Engineer: The target is UPF0102 protein THEYE_A1950 from Thermodesulfovibrio yellowstonii.

Target sequence: MARIELGKEGEKLAIDYLLTKGYKILEKNFRTPFGEIDIIAKDGNFIVIIEVKRRLSDKFGKPELSVNYTKQQKLKKLALYYISMLKKEYPVRFDVIAINDKKIEHIENAFF

Starting minibinder: QFELYQRMIFKFVGGEGREVRLIVFVLVVAGDIEEAREYIKGLSKKDLDTAEKLLKQIMNSPEYKELSEENQRKAKIYLKIVKEAKQ

Here is the predicted structure of the unmutated complex.
């Protein structure tokens, strides 16, 4: 399906972007009892929880860059689950990568 | 705040029943009451004991006072739900 292929393309674009910025990719589509994290990466000492936002057919608007409160709480649950698997504490950051067509906008520290 | 949660995970979430303790803790700091009620309602008697012990440990800790009032209230509510489910 075209939507499935575009989904893989969007994730691929985000990962390629992150690699060019020097991030290490730790997980893709990481599943937990609370849902799934799109990308988990490492930027220096930071564990970075990344939400990828895309517009598949929007010809006028940009992807919404903000993350609403409900989604923020969900991502925090997911992050806590992931960190519980690590052997030490790391600083954690929540980022958004927005993709409109093939243009990427990366918002570091999108929320706390 | 997130650093506080990380510290609490390393302090309270380990050993036997780790998965149950982790999920209950996450529900305290980032979940809501209906989500927690549904999870707790489905626990075995052994897992309910685990959840009760965790919630009591958290509530008796100095870290509990660092939690928001909302999260403190949720911990109290979840403990009540656990106790009711054990009856």
């Amino acid at each position: 399906m075209a939507r499935i292929e575009l989904g893989k393309e969007g994730e691929k674009l985000a990962i390629d972007y992150l690699l060019t910025k020097g991030y290490k990719i730790l997980e893709k589509n990481f599943r937990t009892p609370f849902g799934e994290i799109d990308i988990i990466a490492k930027d220096g000492n930071f564990i970075v929880i990344i939400e990828v936002k895309r517009r598949l057919s929007d010809k006028f608007g940009k992807p919404e860059l903000s993350v609403n409160y409900t989604k923020q709480q969900k991502l925090k649950k997911l992050a806590l689950y992931y960190i519980s698997m690590l052997k030490k504490e790391y600083p954690v950051r929540f980022d958004v990568i927005a993709i409109n067509d093939k243009k990427i906008e990366h918002i570091e520290n999108a929320f706390f | 705040q997130f650093e506080l949660y990380q510290r609490m995970i390393f302090k309270f979430v380990g050993g036997e029943g780790r998965e149950v303790r982790l999920i209950v803790f996450v529900l305290v700091v980032a979940g809501d009451i209906e989500e927690a009620r549904e999870y707790i309602k489905g626990l075995s008697k052994k897992d309910l004991d685990t959840a009760e012990k965790l919630l009591k440990q958290i509530m008796n800790s100095p870290e509990y006072k660092e939690l928001s009032e909302e999260n403190q209230r949720k911990a109290k509510i979840y403990l009540k739900i656990v106790k009711e489910a054990k009856q």

Analyst: Every structure and binding outcome here is computed, and none has been measured.

Engineer: What does F10A do, in the binder's first helix?

Analyst: It leaves predicted binding about the same. F10 lies against K87, K88 and E89 in a target loop, while alanine keeps no lasting contact. Binder I9 and V26 also lose touch with target L80. The contacts don't explain why these losses cost so little, though a ring resting on charged, probably exposed residues may contribute little. The starting design remains the baseline.

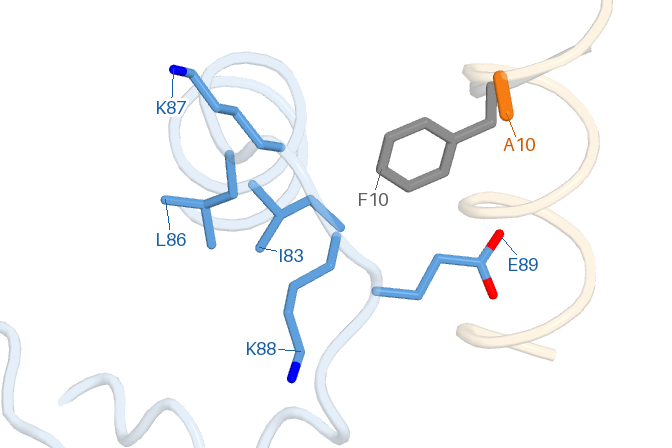
F10A beside target I83 and L86 to E89, with the old side chain in gray, the new one in orange and target residues in blue. The close-ups each come from a single predicted structure, whose polar contacts are dashed; only those that persist from model to model count as bonds in the text.

Engineer: And R7M, on the same helix?

Analyst: The modelled interaction is essentially unchanged. Arginine only grazes target E89, and so does methionine. Opposite charges might suggest a useful pairing, but this arginine forms no salt bridge there, so removing its charge probably sacrifices little. R7 stays.

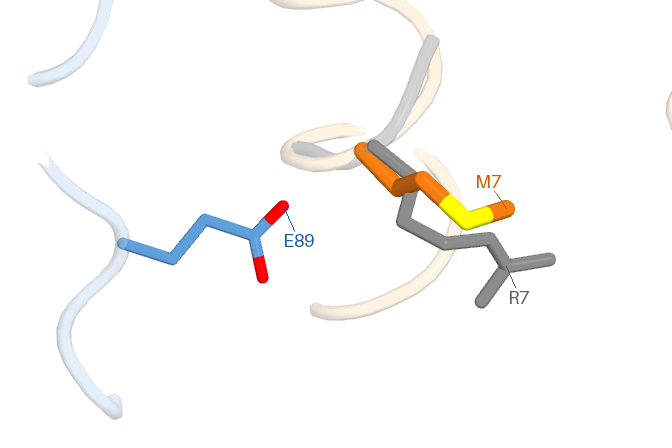
R7M shown with target E89.

Engineer: How does I23M in the second helix compare?

Analyst: It comes out level in the prediction. I23 rests against target F34, and the longer, flexible methionine reaches P33 as well. Meanwhile binder L27 loses its contact with F34. Either hydrophobic side chain seems to suit this nonpolar loop patch, and the gain and loss may cancel. The baseline keeps isoleucine.

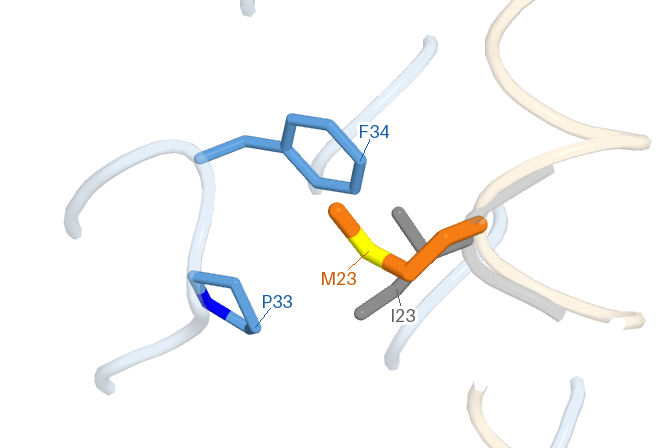
I23M next to target P33 and F34.

Engineer: What about V29K, further along that helix?

Analyst: This mutant is predicted to bind far more weakly. Valine only brushes target Q73 and L80, and with lysine the complex has no reliable modelled arrangement, so there are no new contacts to interpret. A long, positive side chain may be hard to accommodate near L80 and the target's own K76 and K77, or it may disturb the binder's fold. V29 is retained.

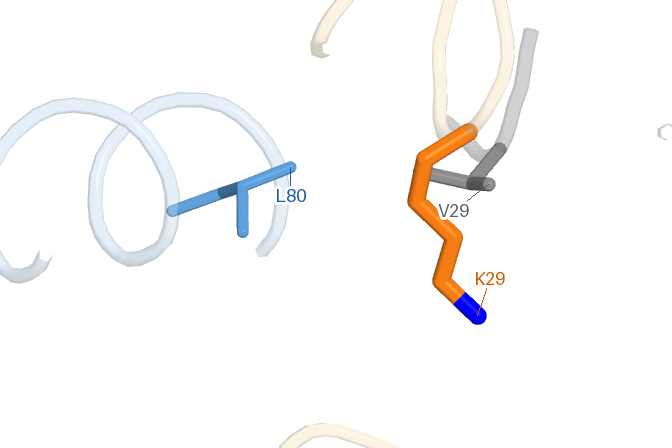
V29K with target L80.

Engineer: Back in the first helix, what happens with F2V?

Analyst: The modelled interaction gets weaker. F2 nestles among target K76, A79, L80 and I83 on a helix and V92 and F94 on a strand. Valine reaches only V92, and binder I9 and V26 lose their contacts with L80. I infer that this largely hydrophobic pocket needs the bulk of the ring, and that valine, though also nonpolar, leaves it underfilled. F2 stays.

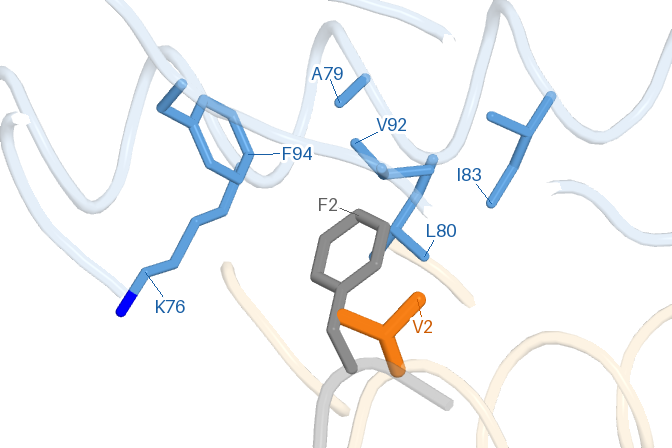
F2V among target K76, A79, L80, I83, V92 and F94.

Engineer: What does L22Q do in the second helix?

Analyst: It makes no real difference to predicted binding. Leucine lies against target Y81 and S84. Glutamine leaves Y81 but stays against S84 and forms a hydrogen bond to it. Elsewhere, binder V26 picks up Y81 and E35 picks up target F34, while E19 loses its hydrogen bond to Y81 and I9 loses L80. This looks like an even trade, so the baseline is unchanged.

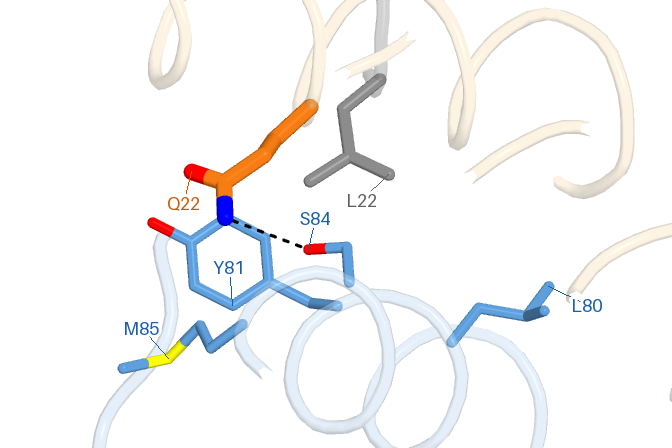
L22Q alongside target L80, Y81, S84 and M85.

Engineer: And E35D, in the third helix?

Analyst: That replacement is expected to hurt. E35 forms a salt bridge with target K77, whereas aspartate holds no steady contact with the target. The charge is the same, but the side chain is one methylene shorter, which probably puts the lysine out of reach. We keep glutamate.

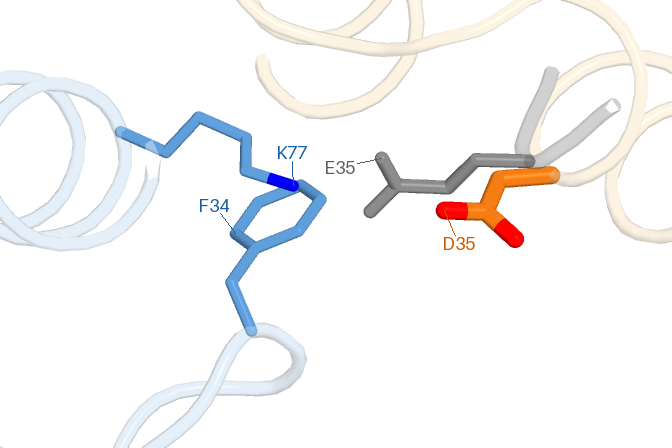
E35D with target F34 and K77.

Engineer: How does L22A fare?

Analyst: It is predicted to bind more tightly. Alanine gives up leucine's contact with target Y81 and only skims S84, but binder I23 now meets Y81 and E35 meets target F34. A small side chain may let the second helix settle more comfortably against the target. That would fit glutamine, which is similar in size to leucine, bringing no gain. L22A joins the baseline.

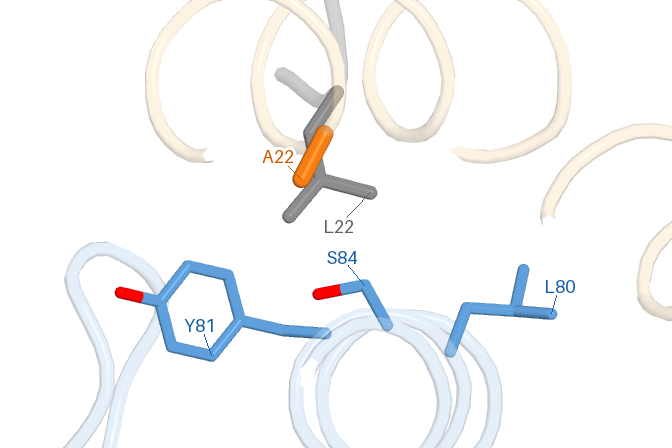
L22A near target L80, Y81 and S84.

Engineer: With that in place, what about R18K on the same helix?

Analyst: The prediction hardly moves. R18 makes hydrogen bonds to target S84 in the starting design, but in this baseline it is only in glancing contact with S84 and M85. Lysine settles against M85, while binder I9 loses L80. With those hydrogen bonds already gone, either long, positive side chain seems adequate. R18 remains.

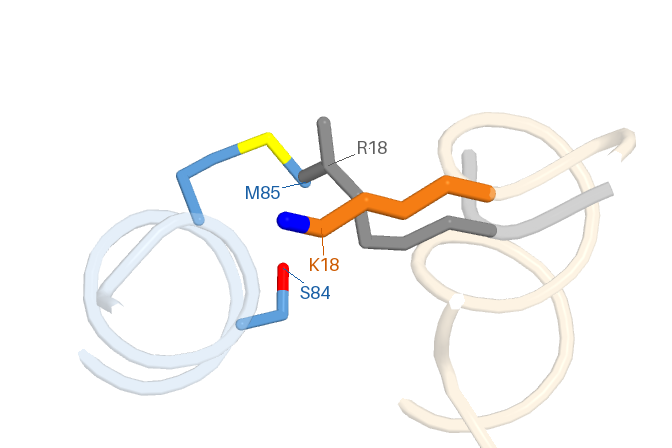
R18K beside target S84 and M85.

Engineer: And I9L, in the first helix?

Analyst: Predicted binding holds steady. Isoleucine touches target L80 and S84, and leucine touches L80 and I83. The two have the same size and differ in branching, so they plausibly cover this stretch of the target helix about equally well. The baseline keeps I9.

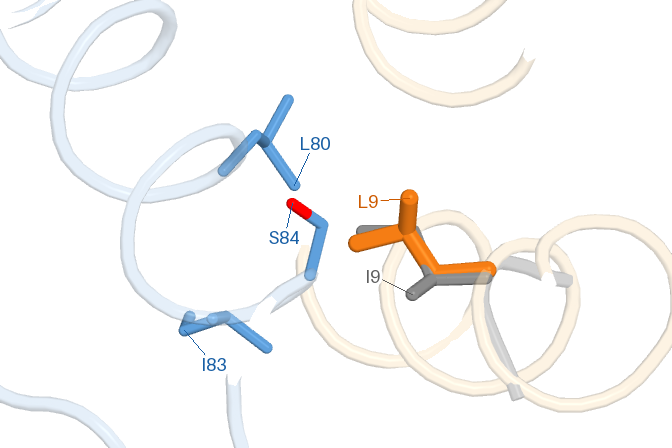
I9L with target L80, I83 and S84.

Engineer: What comes of A30L, toward the end of the second helix?

Analyst: The modelled interaction gets stronger. Alanine touches only target K77, while leucine spans K76 and K77. Binder F25 also gains a contact with target L80, although E35 loses its contact with F34. Lysine carries its charge at the tip of a hydrocarbon stem, and leucine probably covers those stems better than alanine can. A30L is carried forward with L22A.

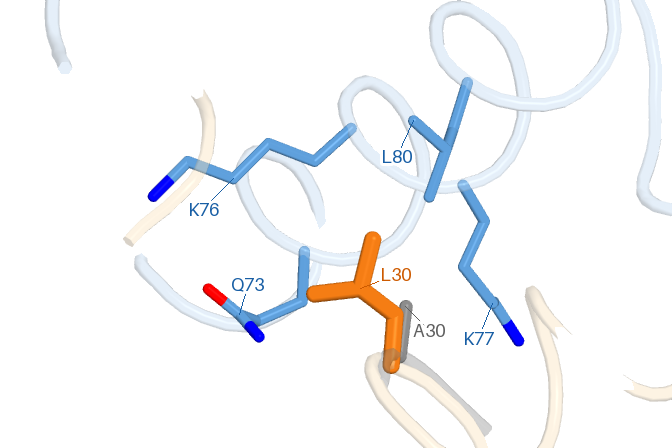
A30L among target Q73, K76, K77 and L80.

Engineer: What if that leucine becomes isoleucine, L30I?

Analyst: The two finish about even in the prediction. Isoleucine keeps target K76 and K77 and adds Q73 and L80. Binder Q6 gains target E89, but F25 loses L80. Touching more residues need not mean a better fit, and a medium aliphatic side chain of either shape appears to serve. Leucine stays.

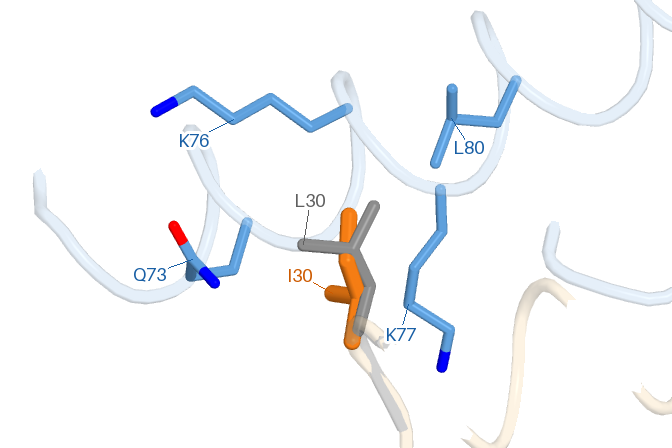
L30I shown with target Q73, K76, K77 and L80.

Engineer: How does F10N do in the first helix?

Analyst: It comes out behind in the prediction. In this baseline F10 rests on target I83, K88 and E89, and asparagine exchanges those contacts for a hydrogen bond to E89. Binder A22 and V26 gain target Y81, but F2 loses F94 in its pocket.

Alanine was tolerated here in the starting design, so losing the ring may not be the whole explanation. Asparagine is less favorable in helices and may shift how F2 sits, though the different baselines make that comparison uncertain. F10 is kept.

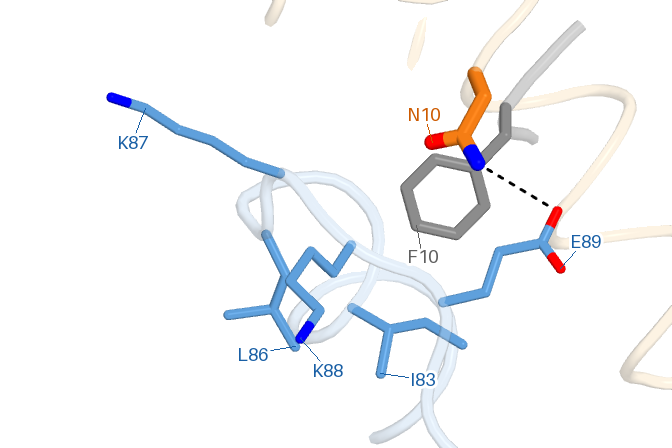
F10N beside target I83 and L86 to E89.

Engineer: What about I23P in the second helix?

Analyst: This mutant is predicted to bind more weakly. Proline touches the same target residues as isoleucine: P33, F34 and Y81. The differences lie elsewhere. Binder R18 gains S84 and M85, and A22 gains Y81, but E19 loses its hydrogen bond to Y81, and F2 loses K76 and F94. Proline cannot donate a backbone hydrogen bond, so it may distort the helix and shift the binder in a way methionine would not. I23 stays.

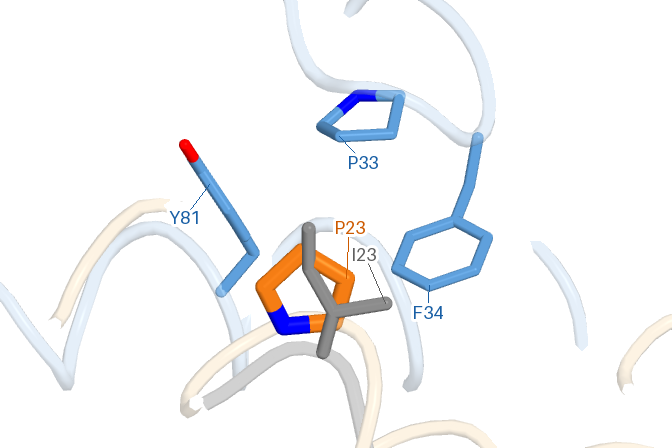
I23P with target P33, F34 and Y81.

Engineer: And V26W, a turn further along?

Analyst: It falls far behind in the prediction. Valine sits between target F34, K77 and L80, in the middle of the interface. With tryptophan, no dependable placement of the binder emerges. The likely reason is that the large double ring cannot fit a space that suits valine, although there is no trustworthy structure to confirm a clash. V26 is retained.

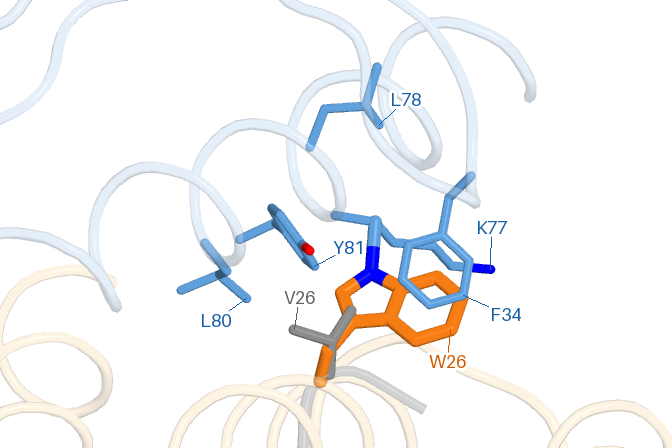
V26W among target F34, K77, L78, L80 and Y81.

Engineer: What does L30W do?

Analyst: It is expected to hurt relative to leucine. Tryptophan keeps target K76 and K77, adds L80 and makes a hydrogen bond with K77 that involves the backbone. Binder Q6 also gains target E89. These contacts don't account for the result. Since leucine and isoleucine both do well, the bulky, rigid ring may simply fit less comfortably. The baseline keeps L30.

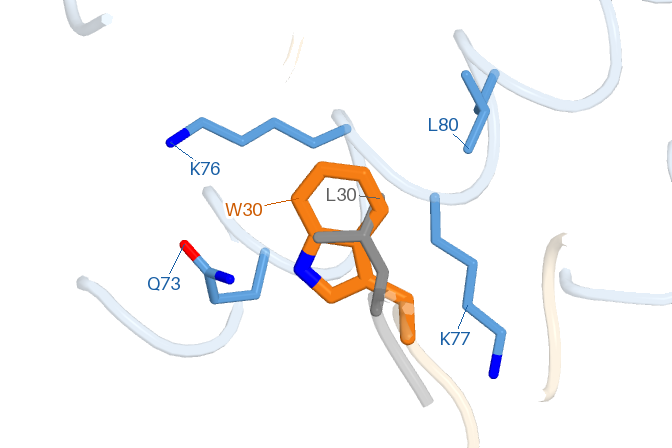
L30W next to target Q73, K76, K77 and L80.

Engineer: Which design is best overall?

Analyst: The one carrying L22A and A30L. It is predicted to bind far more tightly than the starting design, and its interface is modelled with confidence.

Final sequence: QFELYQRMIFKFVGGEGREVRAIVFVLVVLGDIEEAREYIKGLSKKDLDTAEKLLKQIMNSPEYKELSEENQRKAKIYLKIVKEAKQ

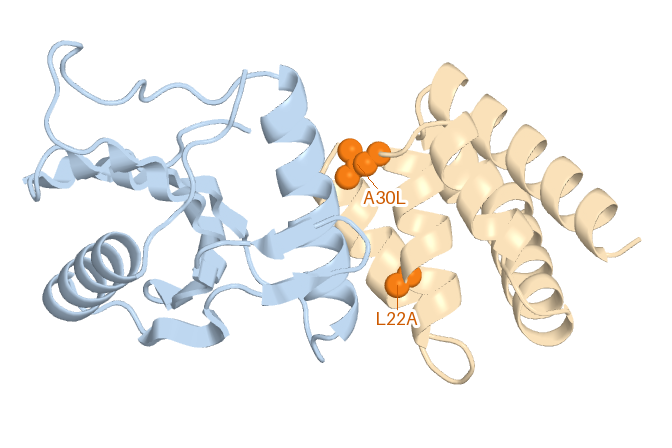
The final complex, with the target in pale blue, the binder in pale orange and the side chains changed from the start, A22 and L30, as orange spheres.

Engineer: So what does this target want from a binder?

Analyst: The predictions favor hydrophobic coverage of the target helix around L80, with side chains sized to each site. Binder F2 supplies a large ring for the pocket lined by target L80, I83, V92 and F94, and compact V26 fits between F34, K77 and L80. Binder Y5, I9 and F25 add to the cover over L80. Position 23 suits a helix-compatible hydrophobic residue, isoleucine or methionine, against the target's P33 and F34 loop.

Around that core, the predictions favor small alanine at binder position 22 and leucine or isoleucine at 30, against target K76 and K77. Position 35 needs glutamate's reach for the salt bridge to K77. Binder E19 also makes a hydrogen bond to target Y81, though its value is not tested alone. Positions 7, 9 and 18 tolerate the replacements tried.

The predictions argue against shrinking F2, shortening E35, and putting asparagine at 10, proline at 23 or tryptophan at 30. They weigh most heavily against tryptophan at 26 and lysine at 29.